# Side-chain swaps in a minibinder against a nitroreductase domain-containing protein

The target was a nitroreductase domain-containing protein from Burkholderiales.

Target sequence: MEWPDLKNPRPRSKPLPYTPVVWPTLAPVPLPDDLLPNTPPFDVVIESRRTRYAFAQLPDEKLAALMHLTCRVRTTLAGPLSFPQSYRPVPSAGAIHPVHVVLHRPGDVALHRYDSGEHSLRQLDASLDVPALRAAMHEVIDAPNATLLLFVAEPGMTGSKYEDAASLVWRDAGVLLGAIAMAAEALALNFSPMGVTGEPWTSHLILGAPLVGVGAAFVGARP

Starting binder sequence: MLSQEEVFAELAALEQAAEDIAEANGEDDIESIAQDFKNLAVDFFYDNGYTAEEMLDNLWFFSSNRDDDGLAAIAYSIAWDNKEDLEEYLRR

Folding the sequences together gives this model.
């Protein structure tokens, strides 16, 4: 098997112009922001973390805690890019955070995107066949009670700051996935990454948008 | 004018100085540390005759090469938001 050459990224001296994706969403539904989780020490969390395949439905309070620990914007950063950079719990190359979290809770009729800036869920107005997506993901891991997470990259964001940015985007996807796995364990949730990118479903979220699938996972409460 | 390598070495030293000041004072707020780093960088660029545009360009490259944790990016953001004041100060 031949390893793809993604090349070494190089910072641009000036930004490459990029128009961010406009997400076709409804008004935000705020998530709770008063998290005081009683979590174990990190050395306990890292030793107990494993992929877990049994799921009860994830309450919104626990989803909120998970996203608070990993994805919320702590500080918005001004600069010359056509979109804001941000400081978040999880690091990202150039403080760009090109990986969006799209999710589906059992029983929802539509997908939602986590809005990191507002700590909220925004229902996606997309024509994607959600039952077919669920069925496809359940062929990988049969998890009807779990919340589905899709990691959806916007590589053009990172490409605005760096030439040959693909390796940085994939690294960010892996860093985010790992952080969510650890946070899920700390919150006594079950988490299972999947060996898929989320394609072709990611390409169908917004027709013609420069979005790519960079992972998928299930998360849920312990039964 | 210093080389890019020399500027980056000095910026790295000033970043460390800001972190050392924060440790000595018990400060762990990253925005406060970044403000101190930005202020030290302003003095360096002033002392070496750089313009505000040159300072911003150098901070942009510096943060782009090393800042997964956001300290230099926050410092850049502070400088960007205060560009008019920096232009006045660095004009001499």
């Amino acid at each position: 098997m031949e390893w793809p050459d993604l090349k070494n990224p190089r910072p641009r001296s000036k930004p490459l112009p990029y128009t961010p994706v406009v997400w076709p969403t409804l008004a935000p539904v705020p998530l709770p922001d008063d998290l005081l989780p009683n979590t174990p020490p990190f050395d306990v969390v890292i030793e107990s973390r494993r992929t877990r395949y049994a799921f009860a439905q994830l309450p919104d309070e626990k989803l909120a805690a998970l996203m608070h620990l990993t994805c919320r914007v702590r500080t918005t950063l001004a600069g010359p890019l056509s979109f804001p950079q941000s400081y978040r719990p999880v690091p990202s190359a150039g403080a760009i955070h090109p990986v969006h979290v799209v999710l589906h809770r059992p029983g929802d009729v539509a997908l939602h995107r986590y809005d990191s800036g507002e700590h909220s869920l925004r229902q996606l107005d997309a024509s994607l066949d959600v039952p077919a997506l669920r069925a496809a993901m359940h062929e990988v891991i049969d998890a009807p009670n779990a919340t589905l997470l899709l990691f959806v990259a916007e590589p053009g964001m990172t490409g605005s700051k760096y030439e040959d940015a693909a390796s940085l985007v994939w690294r960010d996807a892996g860093v985010l996935l790992g952080a969510i796995a650890m946070a899920a364990e700390a919150l006594a949730l079950n988490f299972s990454p999947m060996g898929v990118t989320g394609e072709p479903w990611t390409s169908h979220l917004i027709l013609g948008a420069p979005l790519v699938g960079v992972g998928a996972a299930f998360v849920g409460a312990r039964p | 004018m210093l080389s890019q390598e020399e500027v980056f070495a000095e910026l790295a030293a000033l970043e460390q100085a800001a972190e050392d000041i924060a440790e000595a004072n018990g400060e762990d707020d990253i925005e406060s540390i970044a403000q101190d780093f930005k202020n030290l960088a302003v003095d360096f660029f002033y002392d070496n005759g750089y313009t505000a545009e040159e300072m911003l360009d150098n901070l942009w490259f510096f943060s782009s090469n090393r800042d997964d944790d956001g300290l230099a990016a926050i410092a850049y953001s502070i400088a960007w938001d205060n560009k008019e004041d920096l232009e006045e100060y660095l004009r001499r």

All structures and outcomes described here were computed, not measured.

## Round 1: serine 64 to glutamate, tryptophan 80 to phenylalanine

Owing to these binder swaps, the complex was predicted to weaken greatly, so the starting design remained the baseline. Ser64 had rested against target Pro11 and hydrogen-bonded to target Lys161 and Tyr162, while Trp80 had covered the target's Ala78–Pro80 loop. The variant could not be placed reliably; either crowding at 64 or a smaller ring at 80 could have been responsible.

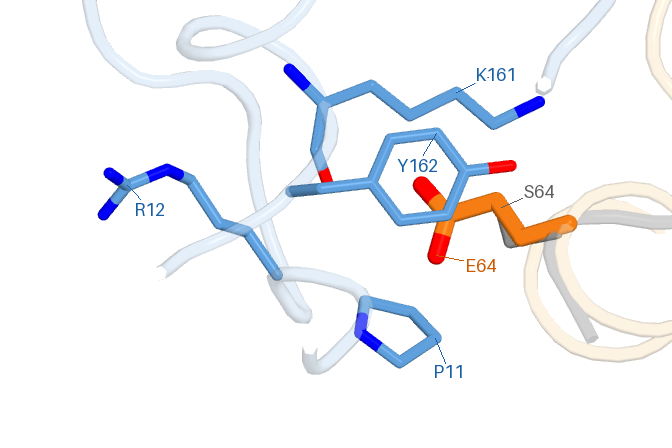
Serine 64 (gray) to glutamate (orange), overlaid on the baseline pose, with target Pro11, Lys161 and Tyr162 (blue). Only one of the repeated predictions is pictured each time, with dashes for its possible hydrogen bonds; the text follows the consensus of the predictions, so the two can differ.

## Round 2: tryptophan 60 to aspartate, tryptophan 80 to histidine

This variant was predicted to bind far less tightly than the baseline. Trp60, in helix 3, had lain against target Pro80, Leu81 and Lys161 and hydrogen-bonded to the target's Arg12 backbone. No dependable pose emerged, plausibly because smaller, polar side chains could not replace two broad rings.

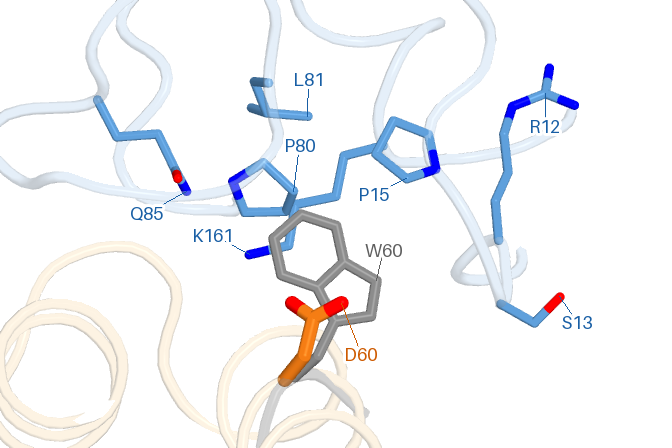
Tryptophan 60 to aspartate on the baseline pose, with target Arg12, Pro80, Leu81 and Lys161.

## Round 3: asparagine 65 to tyrosine, aspartate 81 to glutamate

After these swaps, the binder was predicted to hold the target more tightly, and both entered the baseline. The longer side chains turned glancing contacts into packing: Tyr65 against target Pro11, and Glu81 against target Ala78. In the binder's loop, Asp67 took over Asp68's salt bridge to target Arg171, and Asp69 hydrogen-bonded to the target's Ser92 backbone. Neither swap could be credited alone.

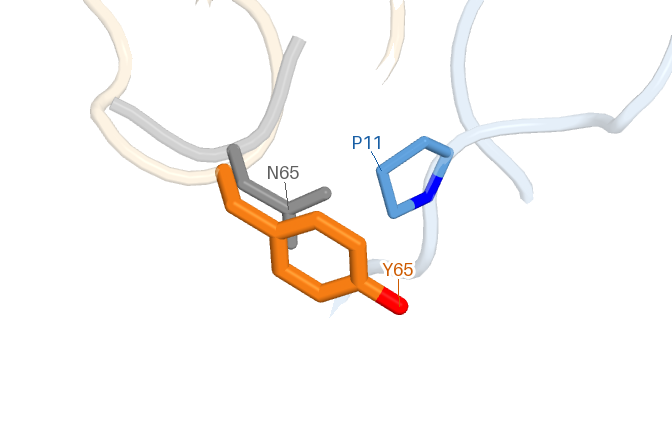
Asparagine 65 to tyrosine, with target Pro11.

## Round 4: tryptophan 60 to valine, aspartate 69 to valine

The two valines greatly weakened the modelled complex and were dropped. Asp69 had contacted target Pro91, Ser92 and Ala95. The variant's position was uncertain, but valine offered neither aspartate's hydrogen-bonding side chain nor the reach of Trp60 across target Pro80 and Leu81.

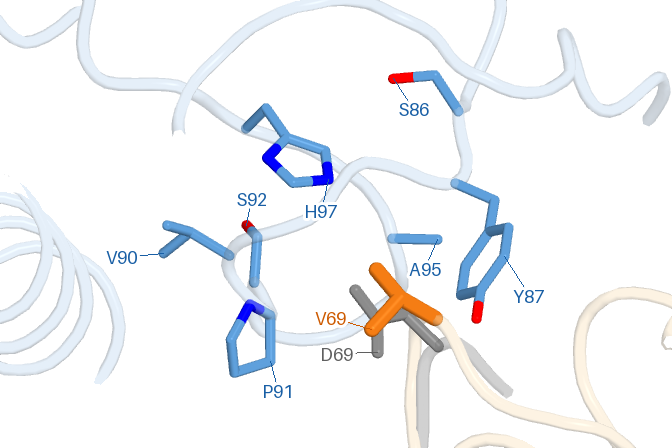
Aspartate 69 to valine on the baseline pose, with target Pro91, Ser92 and Ala95.

## Round 5: alanine 72 to tyrosine, tryptophan 80 to tyrosine

This variant was predicted to bind more tightly and became the baseline. Both swaps lay in helix 4. Position 72 made no lasting target contact before or after, while Tyr80 kept the packing on target Ala78–Pro80 but lost a hydrogen bond to the target's Gly79 backbone. The contacts did not explain the gain.

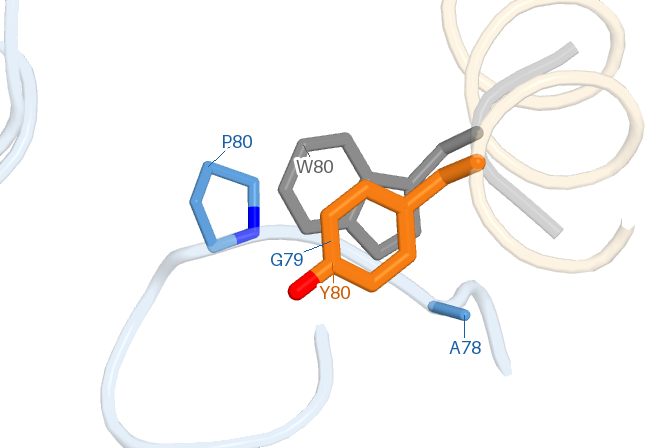
Tryptophan 80 to tyrosine, with target Ala78, Gly79 and Pro80.

## Round 6: lysine 38 to phenylalanine, serine 77 to glycine

After these swaps, the binder's predicted hold was looser, and the baseline stood. Ser77, in helix 4, had fitted against target Leu77 and Ala78, hydrogen-bonding to the latter's backbone; glycine, with no hydroxyl, only brushed that alanine. Neither residue at 38 engaged the target steadily, making the lost serine the likelier cause.

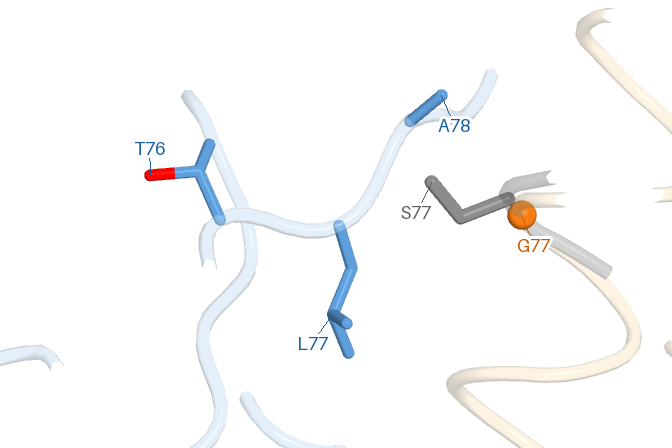
Serine 77 to glycine, with target Leu77 and Ala78.

## Round 7: serine 63 to aspartate, aspartate 69 to glycine

With these swaps, the complex was predicted to stay about as stable, and the baseline was kept. Asp63 turned a marginal contact with target Lys161 into a salt bridge, while Gly69 gave up packing on target Pro91 and Ala95. Gain and loss may have cancelled, or both may have mattered little.

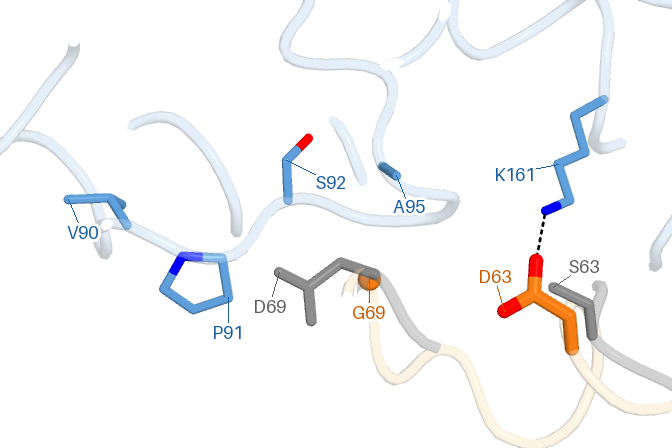
Aspartate 69 to glycine and serine 63 to aspartate, with target Pro91, Ala95 and Lys161.

## Round 8: aspartate 57 to tryptophan, isoleucine 74 to tyrosine

This variant was predicted to bind less tightly and was set aside. Trp57 traded a salt bridge with target Lys14 for packing and a hydrogen bond at target Ser13. Tyr74 kept target Leu77 but exchanged target Tyr87 for Thr75, whose hydrogen bond with binder Glu31 disappeared. The new contacts apparently did not repay those lost.

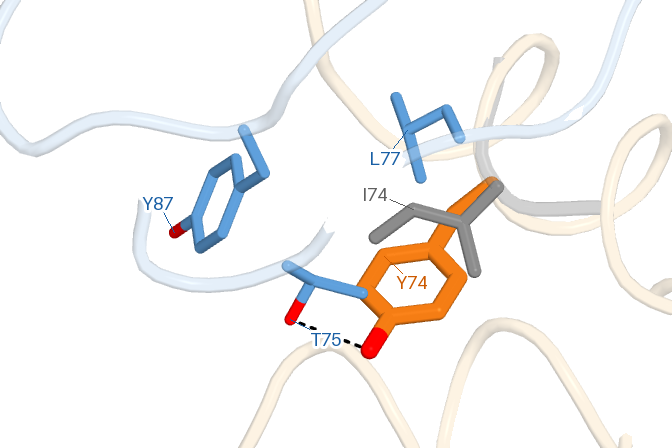
Isoleucine 74 to tyrosine, with target Thr75, Leu77 and Tyr87.

## Round 9: glutamate 23 to aspartate, serine 77 to glycine

After these swaps, the binder was expected to hold on far more loosely, and neither was kept. No reliable pose was found. Glu23, in helix 1, had lacked a steady target contact, so suspicion fell on losing Ser77's bond to target Ala78.

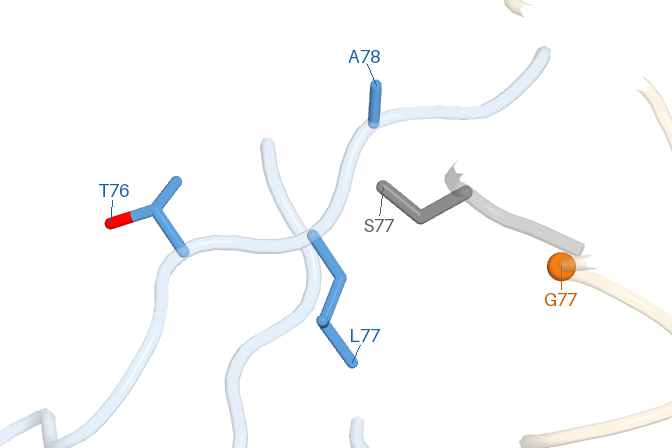
Serine 77 to glycine on the baseline pose, with target Leu77 and Ala78.

## Round 10: serine 77 to glycine, lysine 83 to leucine

Owing to this pair, the computed complex weakened greatly, leaving the baseline unchanged. Gly77 again lost serine's packing and hydrogen bond, while position 83 remained without a stable target contact. Binder Phe61 also left target Pro11, and Asp67 lost its bond to target Gly94, suggesting a wider disturbance.

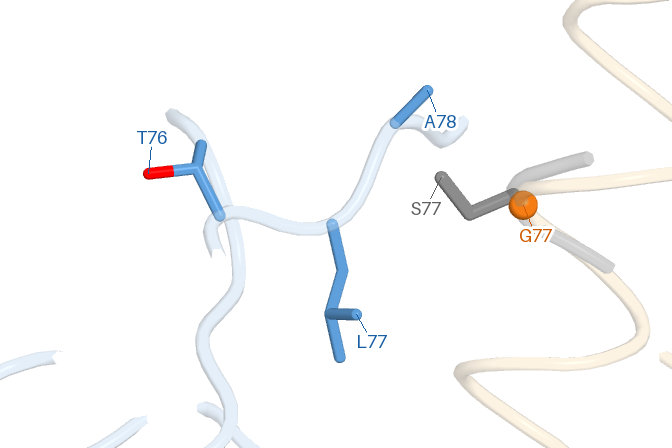
Serine 77 to glycine, with target Thr76, Leu77 and Ala78.

## Round 11: serine 64 to aspartate, aspartate 69 to asparagine

This variant was predicted to bind far less tightly and was discarded. Asp64 lost serine's contacts with target Pro11, Lys161 and Tyr162, whereas Asn69 preserved its packing and added a hydrogen bond to target His97. Position 64 seemed the likelier culprit: a nearby lysine did not guarantee that an acid would fit.

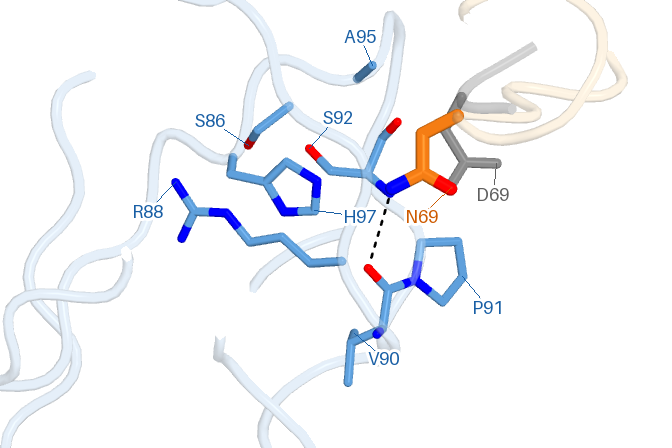
Aspartate 69 to asparagine, with target Pro91, Ala95 and His97.

## Round 12: serine 64 to phenylalanine, aspartate 68 to glutamine

After these swaps, the predicted grip was far looser, and the baseline stayed. Asp68 had only grazed target Gly94 and Ala95, whereas Ser64 had nestled against target Pro11 and Lys161. A phenyl ring may have been too bulky there, though no trustworthy pose was available to show it.

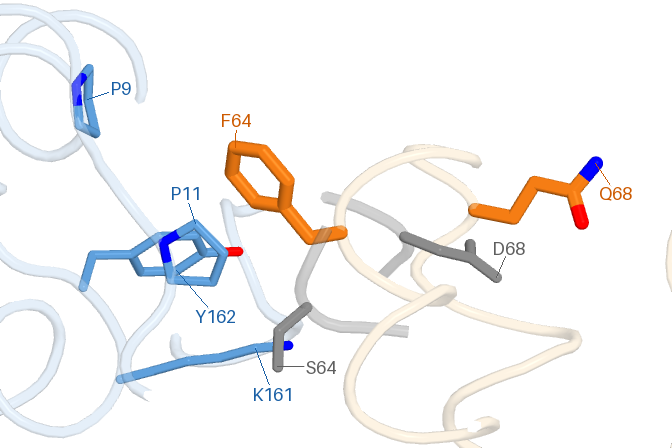
Serine 64 to phenylalanine and aspartate 68 to glutamine, with target Pro11, Lys161 and Tyr162.

## Round 13: aspartate 69 to proline, alanine 73 to arginine

These swaps sharply weakened the modelled complex and were not retained. Arg73 reached farther than alanine, meeting target Leu77 and hydrogen-bonding to target Ala78 and Gln85. However, Pro69 lost target Pro91, and binder Asp67 lost its bond to target Gly94. Proline's rigidity or arginine's bulk may have displaced the binder's loop.

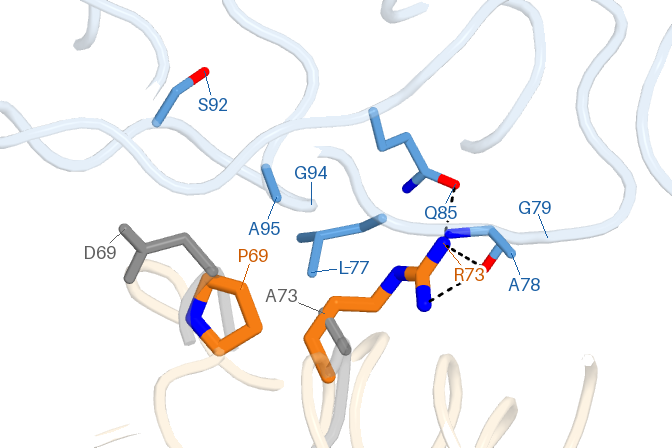
Aspartate 69 to proline and alanine 73 to arginine, with target Leu77, Ala78, Gln85 and Ala95.

## Round 14: aspartate 69 to histidine, glycine 70 to isoleucine

This variant was predicted to bind less tightly than the baseline, which stood. Ile70 settled against target Tyr87, which glycine had only skimmed, but binder Ile74 lost that same partner. His69 made no steady contact, and Asp67's bond to target Gly94 vanished. The binder's loop perhaps accommodated the extra bulk poorly.

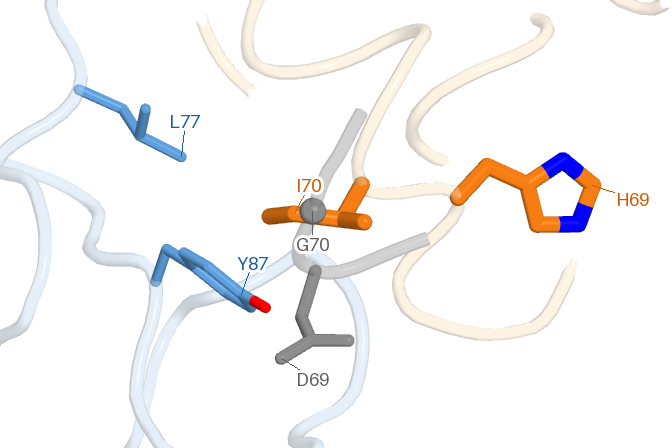
Aspartate 69 to histidine and glycine 70 to isoleucine, with the old binder overlaid on the new pose beside target Leu77 and Tyr87.

## Round 15: serine 77 to glycine, tyrosine 80 to tryptophan

After these swaps, the binder was predicted to hold on far more loosely, and both were dropped. The variant had no convincing placement. Both rings at 80 had previously covered target Ala78–Pro80, so removal of the Ser77 hydroxyl was the more plausible cause.

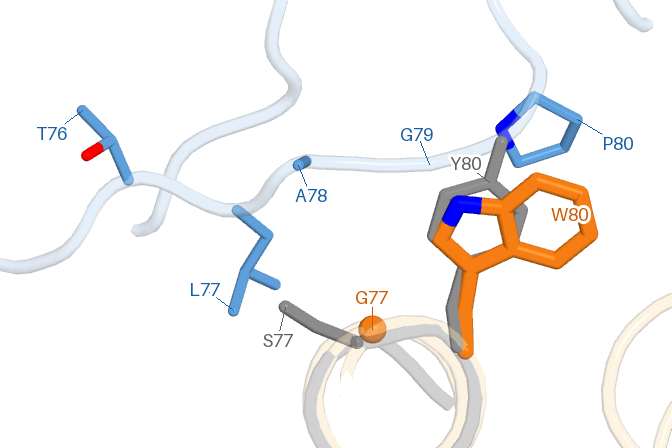
Tyrosine 80 to tryptophan and serine 77 to glycine, with target Thr76 through Pro80.

## Round 16: tyrosine 76 to tryptophan, serine 77 to glycine

Owing to this pair, the complex was predicted to weaken greatly, and the baseline remained. Tyr76 had leaned on target Pro80, near Ser77's bond to target Ala78. Without a credible pose, the larger ring's effect could not be separated from glycine's.

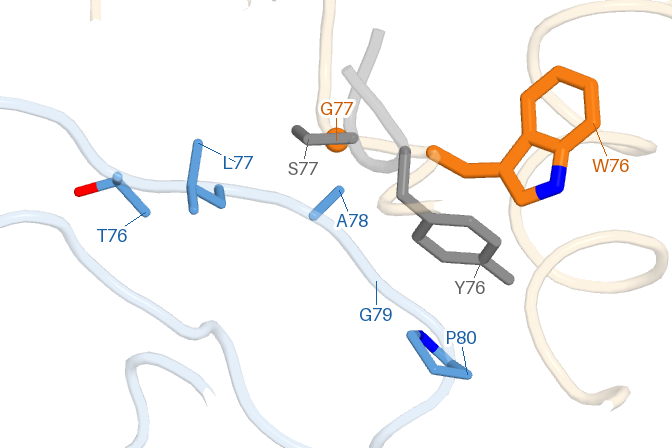
Serine 77 to glycine and tyrosine 76 to tryptophan, with target Leu77, Ala78 and Pro80.

## Round 17: aspartate 67 to glutamine, tyrosine 80 to tryptophan

This variant was predicted to bind more tightly, and both swaps were kept. Gln67 replaced the salt bridge to target Arg171 with a hydrogen bond and packed against target Tyr162 instead of hydrogen-bonding to it. It stayed against target Ala93, while the backbones of binder residues 67 and 68 bonded to those of target Gly94 and Ala95. Trp80 covered the same residues as tyrosine. A better loop fit plausibly explained the gain, although neither swap was tested alone.

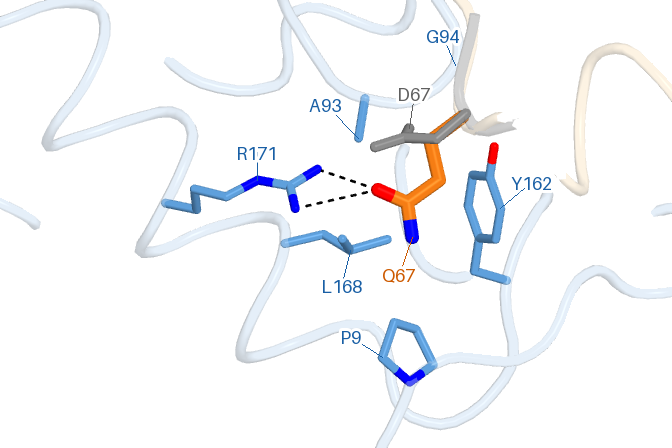
Aspartate 67 to glutamine, with target Ala93, Gly94, Tyr162 and Arg171.

## What this target wants from a binder

The round 17 design was the best overall, with predicted binding far better than the start's. It carried Tyr65, Gln67, Tyr72 and Glu81, with tryptophan restored at 80.

Final sequence: MLSQEEVFAELAALEQAAEDIAEANGEDDIESIAQDFKNLAVDFFYDNGYTAEEMLDNLWFFSSYRQDDGLYAIAYSIAWENKEDLEEYLRR

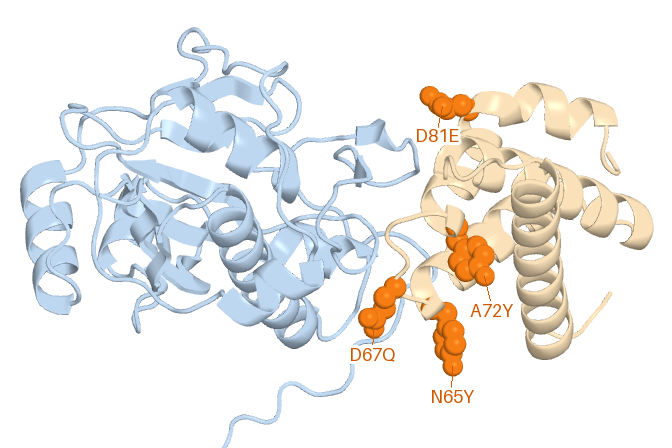
The final complex, with the target pale blue, the binder pale orange and side chains that differ from the start as orange spheres.

The predictions favored aromatic side chains at binder positions 60, 76 and 80 around target Pro80, with either tryptophan or tyrosine serving at 80. Isoleucines at 30 and 74 supplied nonpolar packing against target Tyr87, and Glu31 hydrogen-bonded to target Thr75. Small serines were favored at 64, beside target Tyr162, and at 77, against the target's Ala78 backbone. In the binder's loop, the preferred Gln67, Asp68 and Asp69 followed the target's Pro91–Ala95 stretch.

The predictions disfavored variants with glycine at 77, acidic or bulky residues at 64, or small residues at 60, along with swaps that added contacts while disturbing the loop's bond to target Gly94. Because every round paired two swaps, these preferences for individual positions remained inferences.